The target was a DUF1492 domain-containing protein.

Target sequence: MNAKEYLQQGFYLDKKIESNLREVAELRHLCLGISAAGLEESHNPNRPTEAPFVRTLEKIWEREQEINREVDHLVDLKYEIGQVIDQVEDEAQRLVLRDRYIHFDAWEDIARSMGKGIRWVYTVHGEGMAAVEKILEACSELQKNAVDTH

Starting binder sequence: DFIARLRSARRFSRVELAVLVYEFREQGGGRSRDEVEEFRAALAAAAPGYSPRDAEFIRILARRLRSDDDD

Backbone model:
């Protein structure tokens, strides 16, 4: 796994969480619409039967359980990635990498917070990525030696 | 409205907070920068009432609100 793929893991998991949240929000609105239809309106012959309503509630529950697992994973993953970033010797590189891959800050916001131009941020980011690549490569070499059956 | 719901005496679960933030983002057309920042501040103010893990997730949600404004 290269440094870019490694550092972006939090971003992809965050997108998966957002997709599940969208589905939960849509399903909850459907359930609320079913409830509201019985208050003031004439009976709707297309009103959901017990089975479709139960399936909708089951889907909500399944998505919420998945979201809970994904949130726990995201928090743990950000901690793990943060530990790797903290091994980078250069302070500016560590700060840019943390802002981008732990805090999910936009490049413009990183530049503003550091009082630097965006080109400086891109340069430091590139240097930080190279440093992370070396750390990951060194970690892989240690794991090869430890896992070697000989 | 969203802030009033967040400040209610009722404590939200992490999933409920995430859905609230998602709904805020979906209704974000026409929101001012000040309105977004006010909501982010309300989320940050709520975090100390949660477990350390849930507080970290709330901070993630708050920072993600600004990433959609990146031009």
């Amino acid at each position: 796994m290269n440094a870019k793929e490694y550092l972006q893991q939090g971003f992809y998991l965050d997108k998966k969480i957002e997709s599940n949240l969208r589905e939960v929000a849509e399903l909850r609105h459907l359930c609320l619409g079913i409830s509201a239809a019985g208050l003031e309106e004439s009976h709707n012959p297309n009103r959901p039967t017990e089975a479709p309503f139960v399936r909708t509630l089951e889907k909500i529950w399944e998505r919420e359980q998945e979201i809970n697992r994904e949130v726990d994973h995201l928090v743990d993953l950000k901690y793990e990635i943060g530990q790797v970033i903290d091994q980078v010797e250069d302070e500016a590189q560590r700060l840019v990498l943390r802002d981008r891959y732990i805090h999910f800050d936009a490049w413009e916001d990183i530049a503003r917070s550091m009082g630097k131009g965006i080109r400086w941020v891109y340069t430091v980011h590139g240097e930080g990525m190279a440093a992370v690549e070396k750390i990951l490569e060194a970690c892989s070499e240690l794991q090869k030696n430890a896992v070697d059956t000989h | 409205d969203f802030i009033a719901r967040l400040r209610s005496a009722r404590r939200f679960s992490r999933v409920e907070l995430a859905v609230l933030v998602y709904e805020f983002r979906e209704q974000g057309g026409g929101r001012s920068r000040d309105e977004v920042e006010e909501f982010r501040a309300a989320l940050a103010a709520a975090a100390p009432g949660y477990s350390p893990r849930d507080a970290e997730f709330i901070r993630i949600l708050a920072r993600r609100l600004r990433s959609d404004d990146d031009d």

Every structure and outcome described here came from computation, and none was measured.

## Variant 1: Arg14 and Ala18

In this model, p.Arg14Gln with p.Ala18Leu appeared to leave the binder worse at binding the target. Binder Arg14 had formed a salt bridge with target Asp72, hydrogen-bonded to the Asn68 backbone and leaned on Val71, while binder Ala18 had rested against target Leu21. The variant could not be placed reliably, so lost charge and crowding were only possible causes. The starting design remained the incumbent, the best so far.

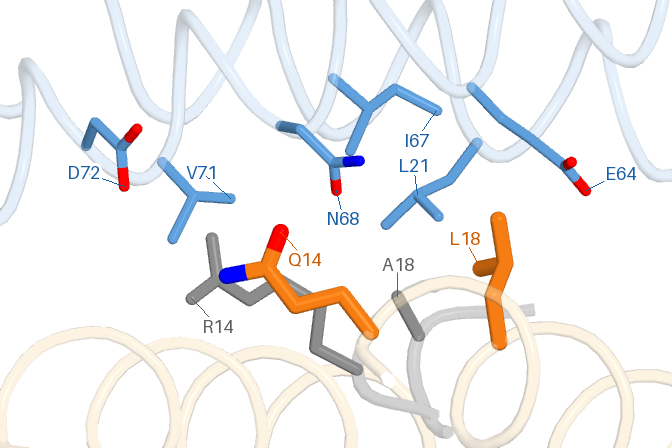
Substitutions p.Arg14Gln and p.Ala18Leu, with old side chains gray, new ones orange and target residues, including Leu21, Asn68 and Asp72, blue. These views use one predicted model apiece and draw its polar contacts as dashes; a bond that most other predictions lack is treated as absent in the text.

## Variant 2: Arg14, Ile60 and Ser67

What p.Arg14His, p.Ile60Tyr and p.Ser67Phe did to predicted binding was weaken it. Besides replacing Arg14, they altered binder Ile60, which had nestled against target Leu74 and Lys78; binder Ser67 had lacked a steady partner. No dependable complex emerged to explain the loss, and the incumbent stayed.

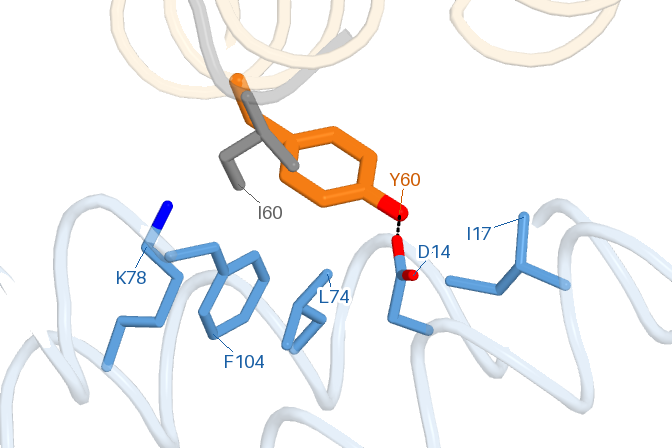
Substitution p.Ile60Tyr near target Leu74, Lys78 and Phe104.

## Variant 3: Glu16, Glu56 and Phe57

Introduced into the binder, p.Glu16Trp, p.Glu56Tyr and p.Phe57Leu gave a severely compromised predicted affinity and were dropped. Binder Glu16 had only grazed target Arg28, whereas binder Glu56 and Phe57 had covered target Val75 and Val71. Disturbing that nonpolar patch may have been costly, but the new arrangement was too uncertain to tell.

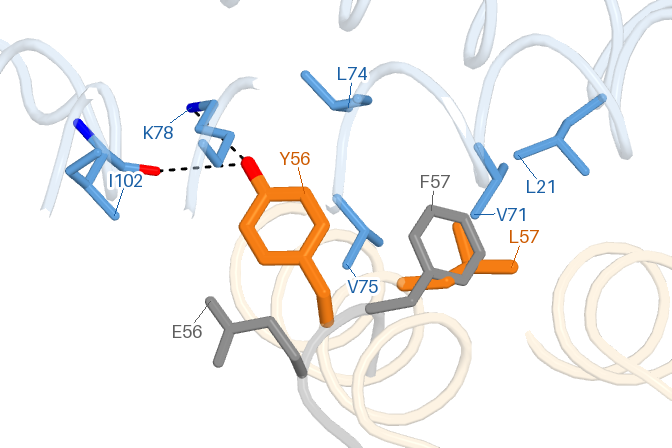
Substitutions p.Glu56Tyr and p.Phe57Leu near target Val71, Leu74 and Val75.

## Variant 4: Glu23 and Arg66

The pair p.Glu23Tyr and p.Arg66Lys appeared to leave the modelled binder worse at binding. Neither original residue had touched the target consistently, and the variant had no trustworthy placement, so contacts did not explain the result. The starting design remained the incumbent.

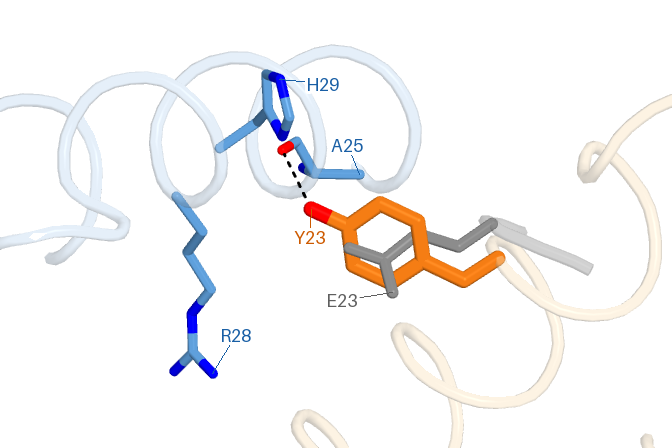
Substitution p.Glu23Tyr near target Ala25, Arg28 and His29.

## Variant 5: Arg53 and Phe57

The effect of p.Arg53Lys and p.Phe57Trp was to strengthen predicted binding, and this variant became the incumbent. Binder Lys53 kept the salt bridge to target Asp76 and the contact with Val75, but traded polar bonds to Asp72 for packing. On the same fourth helix, binder Trp57 met target Val71 with a larger ring, perhaps burying more nonpolar surface. Binder Arg64 also no longer sat near the like charge of target Lys15. Either substitution could have driven the gain.

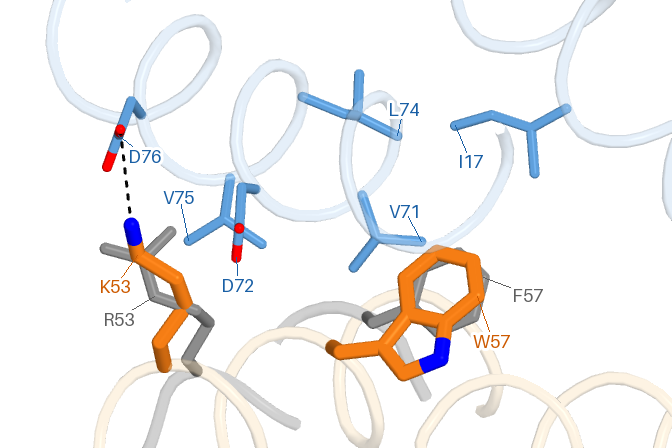
Substitutions p.Arg53Lys and p.Phe57Trp near target Val71, Asp72, Val75 and Asp76.

## Variant 6: Asp1 and Arg14

With p.Asp1Ser and p.Arg14His, computed affinity fell sharply, and neither was kept. Binder position 1 had no steady target contact in either form. Binder His14 still touched target Val71 but lost the Asp72 salt bridge and the Asn68 backbone hydrogen bond. Histidine, shorter and mostly uncharged, probably could not replace arginine's long, positive side chain.

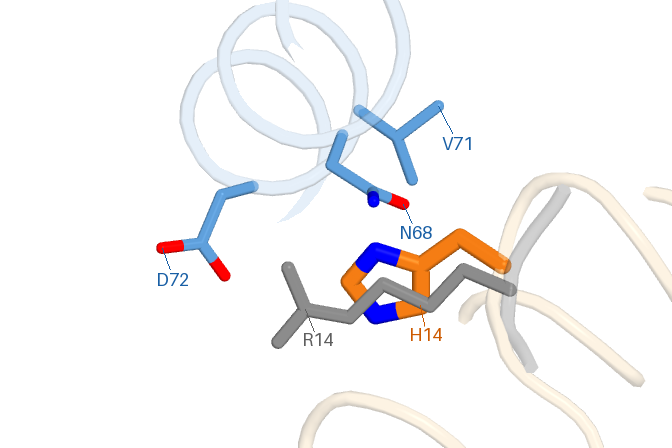
Substitution p.Arg14His near target Asn68, Val71 and Asp72.

## Variant 7: Arg64, Asp69 and Asp70

In this model, p.Arg64Lys, p.Asp69Leu and p.Asp70Asn appeared to make binding better, and all were carried forward. Binder Lys64 preserved the salt bridges to target Asp14 and Glu18. Binder Leu69 found no steady partner, and Asn70 merely brushed target Asp109, while binder Arg14 gained packing against target Asn68. Shedding negative charge near an acidic surface may have helped, though no substitution was tested alone.

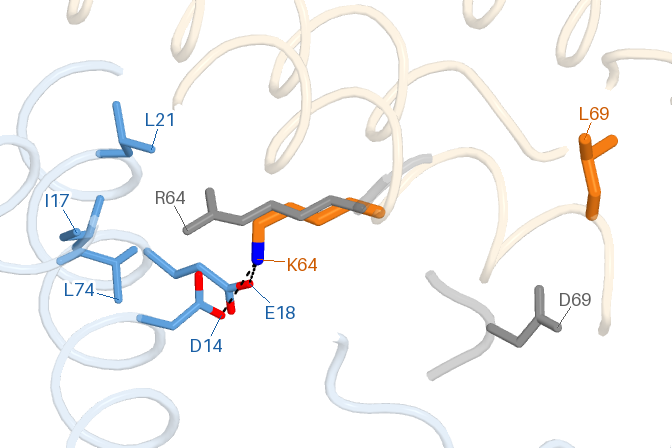
Substitutions p.Arg64Lys and p.Asp69Leu, shown with target Asp14, Ile17 and Glu18.

## Variant 8: Arg14 and Ile60

What p.Arg14His and p.Ile60Leu did to predicted binding was weaken it greatly, so the incumbent stood. Binder His14 again held only target Val71, losing Asn68 and Asp72. Binder position 60 switched from target Lys78 to Phe104. The resemblance to variant 6 suggested that losing arginine was the larger problem.

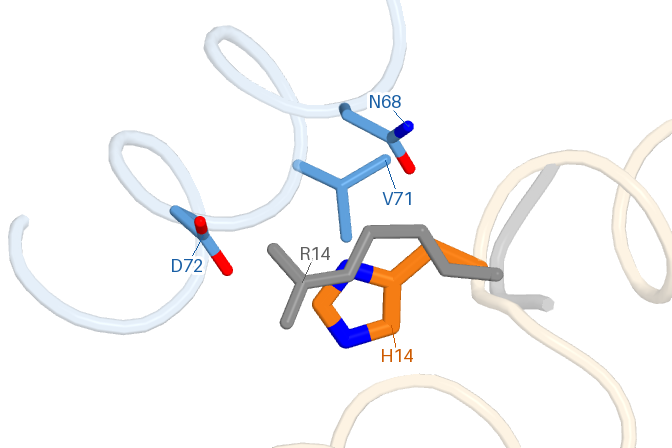
Substitution p.Arg14His beside target Asn68, Val71 and Asp72.

## Variant 9: Ala18 and Tyr22

Introduced into the binder's second helix, p.Ala18Gly and p.Tyr22Gly gave an improved predicted affinity and a new incumbent. Binder Gly18 barely reached target Leu21, and binder Gly22 gave up tyrosine's contacts with target Arg22 and Ala25. However, binder Trp57 gained packing against target Ile17 and Leu21. Although glycine usually destabilizes helices, removing bulk here may have let the tryptophan settle more closely.

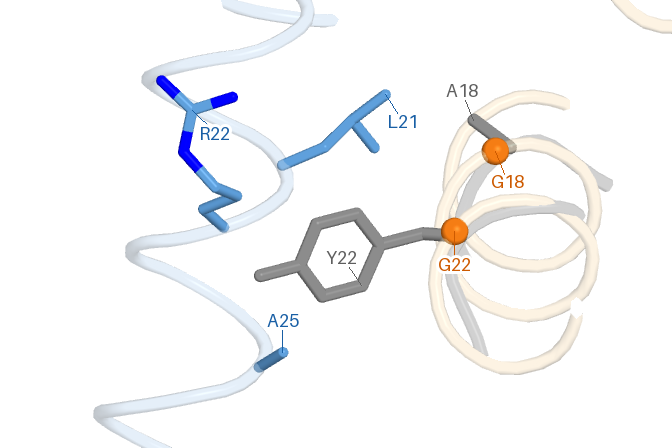
Substitutions p.Ala18Gly and p.Tyr22Gly near target Leu21, Arg22 and Ala25.

## Variant 10: Glu16 and Gly22

As modelled, p.Glu16Gln with p.Gly22Tyr left the binder no better or worse, and the incumbent stayed. Binder position 16 had no steady partner either way. The restored tyrosine regained target Arg22 and Ala25, and binder Val19 picked up target Val24, without evident benefit. This hinted that removing tyrosine had not been essential to the previous gain.

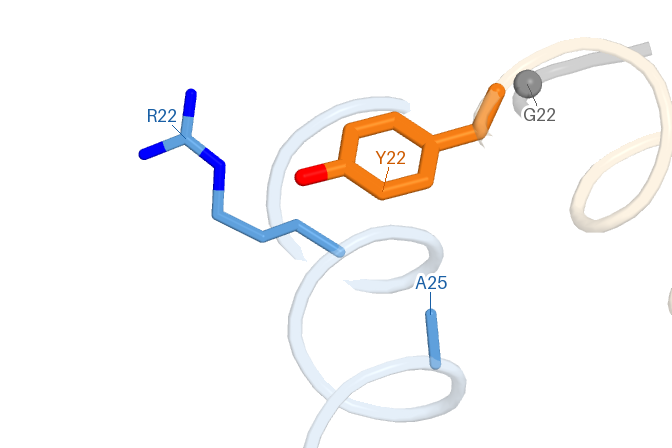
Substitution p.Gly22Tyr near target Arg22 and Ala25.

## Variant 11: Arg14 and Ile60 revisited

On the glycine-bearing incumbent, the effect of p.Arg14His and p.Ile60Leu was to weaken predicted binding severely. Binder His14 lost the links to target Asn68 and Asp72, while binder Leu60 exchanged target Leu74 and Lys78 for Phe104. The trimmed helix had not made this pair tolerable, and it was dropped again.

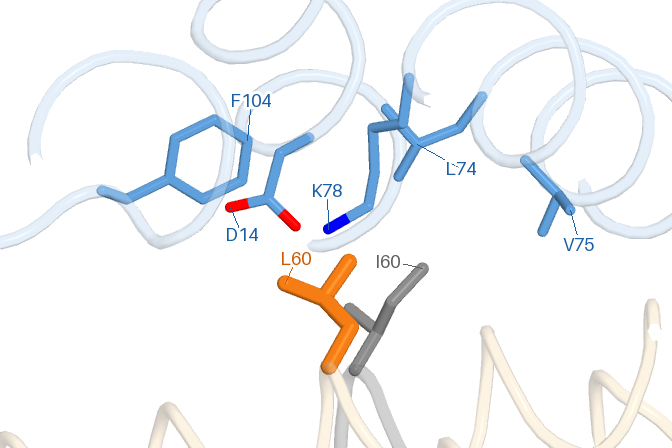
Substitution p.Ile60Leu near target Leu74, Lys78 and Phe104.

## Variant 12: Gly22 and Ile60

Together, p.Gly22Tyr and p.Ile60Leu gave a roughly conserved computed affinity and were not adopted. Binder Tyr22 regained its old contacts, while binder Arg25 lost its salt bridge to target Glu18. Binder Leu60 moved to target Phe104 just as before. Because that move was tolerated here, p.Arg14His looked like the main liability in variants 8 and 11.

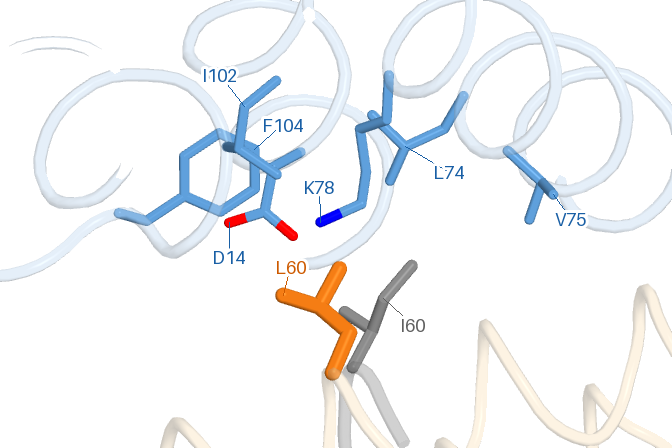
Substitution p.Ile60Leu among target Leu74, Lys78, Ile102 and Phe104.

## Variant 13: Ile60 and Lys64

In this model, p.Ile60Leu with p.Lys64Leu appeared to leave the binder far worse at binding, and the incumbent held. Binder Leu60 retained only target Lys78. Binder Leu64 skimmed target Asp14 and Phe104 but could not form salt bridges with Asp14 and Glu18, and binder Arg63 lost its bridge to target Asp105. Since Leu60 had been tolerated in variant 12, the missing positive charge was the likelier cause.

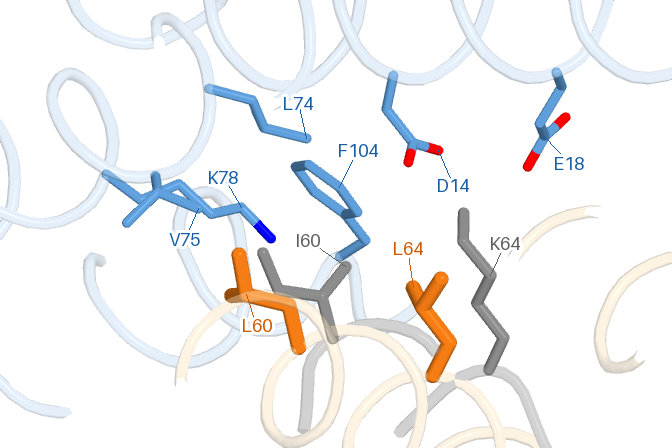
Substitutions p.Ile60Leu and p.Lys64Leu near target Asp14, Glu18, Lys78 and Phe104.

## Variant 14: Val15 and Ile60

What p.Val15Leu and p.Ile60Trp did to computed binding was weaken it, so both were discarded. Binder Leu15 kept target Glu64 but swapped Ile67 for Val24. Binder Trp60 left target Leu74 and Lys78 to lie against His103, Phe104 and Asp14, hydrogen-bonding to the last. Meanwhile, binder Trp57 lost target Ile17 and Leu21, suggesting that the added bulk disrupted more valuable packing than it created.

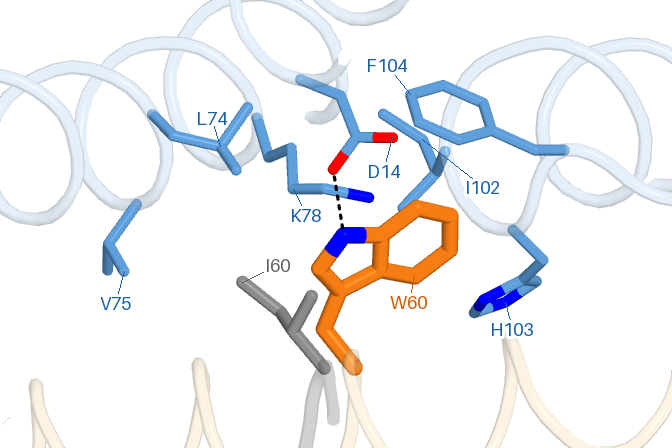
Substitution p.Ile60Trp near target Asp14, His103 and Phe104.

## Variant 15: Gly18 and Lys53

Introducing p.Gly18Ile and p.Lys53Phe compromised predicted affinity, leaving the incumbent in place. The binder shifted on the target, its Ile18 meeting target Glu64, Ile67 and Asn68, and its Phe53 lacking the salt bridge to target Asp76. Despite new contacts elsewhere, binder Arg14 lost its hold on target Val71 and the Asn68 backbone. Bulk at 18, lost charge at 53, or both could have been responsible.

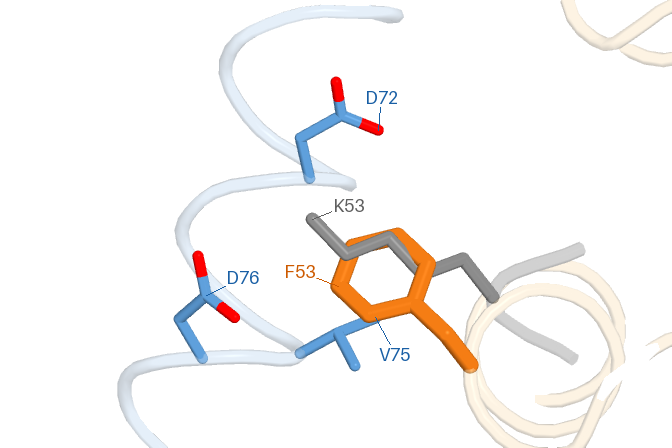
Substitution p.Lys53Phe near target Asp72, Val75 and Asp76.

## Variant 16: Val15 and Val19

The substitutions p.Val15Thr and p.Val19Leu appeared to leave modelled binding about the same and were not retained. Binder Leu19 settled against target Leu21, Ala25 and Arg28, where valine had made only glancing contact. However, the more polar binder Thr15 lost target Ile67, and binder Trp57 lost target Leu21. Gains and losses may have cancelled.

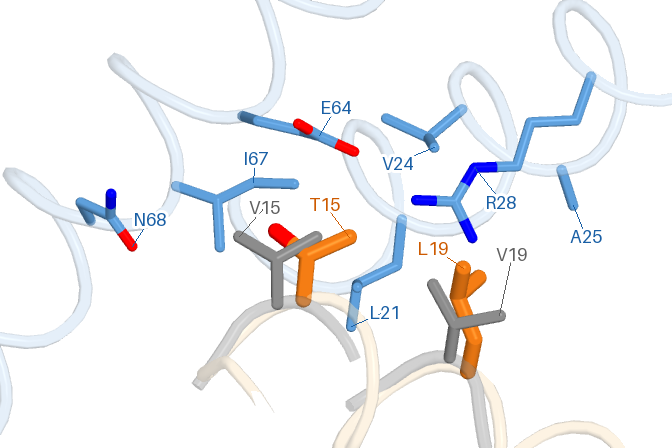
Substitutions p.Val15Thr and p.Val19Leu near target Leu21, Ala25, Arg28, Glu64 and Ile67.

## Variant 17: Arg14 and Leu61

The effect of p.Arg14His and p.Leu61Gln was to weaken predicted binding, and the incumbent remained. Binder position 61 had no steady target contact before or after, and His14 once more kept only target Val71. Binder Lys53 gained a salt bridge to target Asp72, which apparently did not make up for the losses.

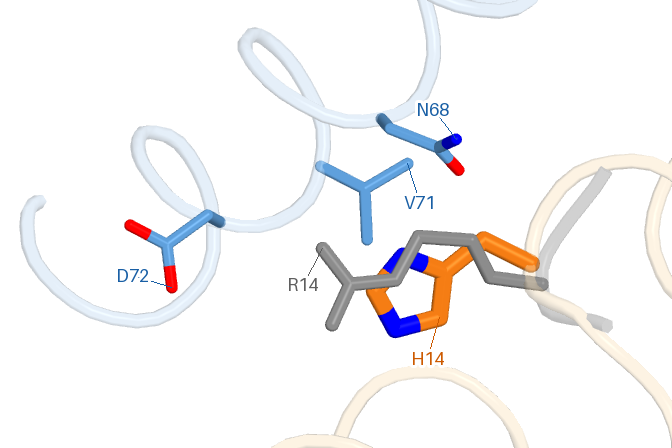
Substitution p.Arg14His shown with target Asn68, Val71 and Asp72.

## What the predictions favored

The best design was variant 9, predicted to bind far better than the start, with a confidently modelled interface. It carried p.Ala18Gly, p.Tyr22Gly, p.Arg53Lys, p.Phe57Trp, p.Arg64Lys, p.Asp69Leu and p.Asp70Asn.

Final binder sequence: DFIARLRSARRFSRVELGVLVGEFREQGGGRSRDEVEEFRAALAAAAPGYSPKDAEWIRILARKLRSDLND

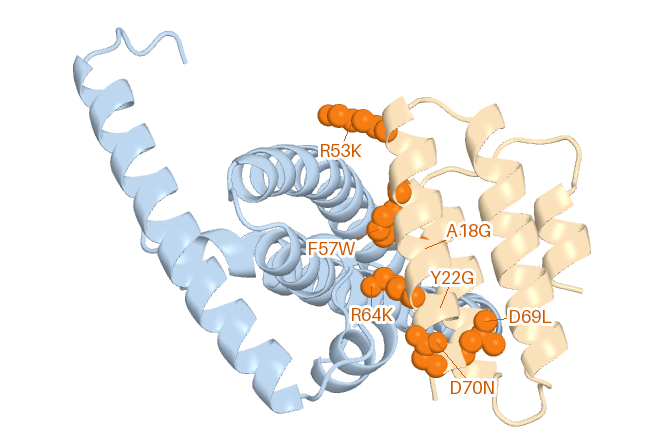
The whole final complex, with the target pale blue, the binder pale orange and side chains that differ from the start as orange spheres.

The predictions favored a nonpolar center bordered by positive charges. At the center, a large aromatic at binder position 57 covered target Ile17, Leu21 and Val71. A medium aliphatic residue suited binder position 60, where isoleucine met target Leu74 and Lys78, while binder Val15 and Glu56 rested on target Ile67 and Val75, respectively.

Around that center, the models favored arginine at binder position 14 for target Asn68 and Asp72, and positive side chains at binder positions 53 and 64 for target Asp76 and the Asp14–Glu18 pair. Binder Arg25 and Arg63 added salt bridges to target Glu18 and Asp105, though neither was varied. Binder position 18 was small in every incumbent, while 22 accepted glycine or tyrosine.

The changes to avoid in the binder, each seen only alongside other substitutions, were replacing Arg14, removing the positive charge at 53 or 64, putting a bulky residue at 18, and placing an aromatic ring at 60.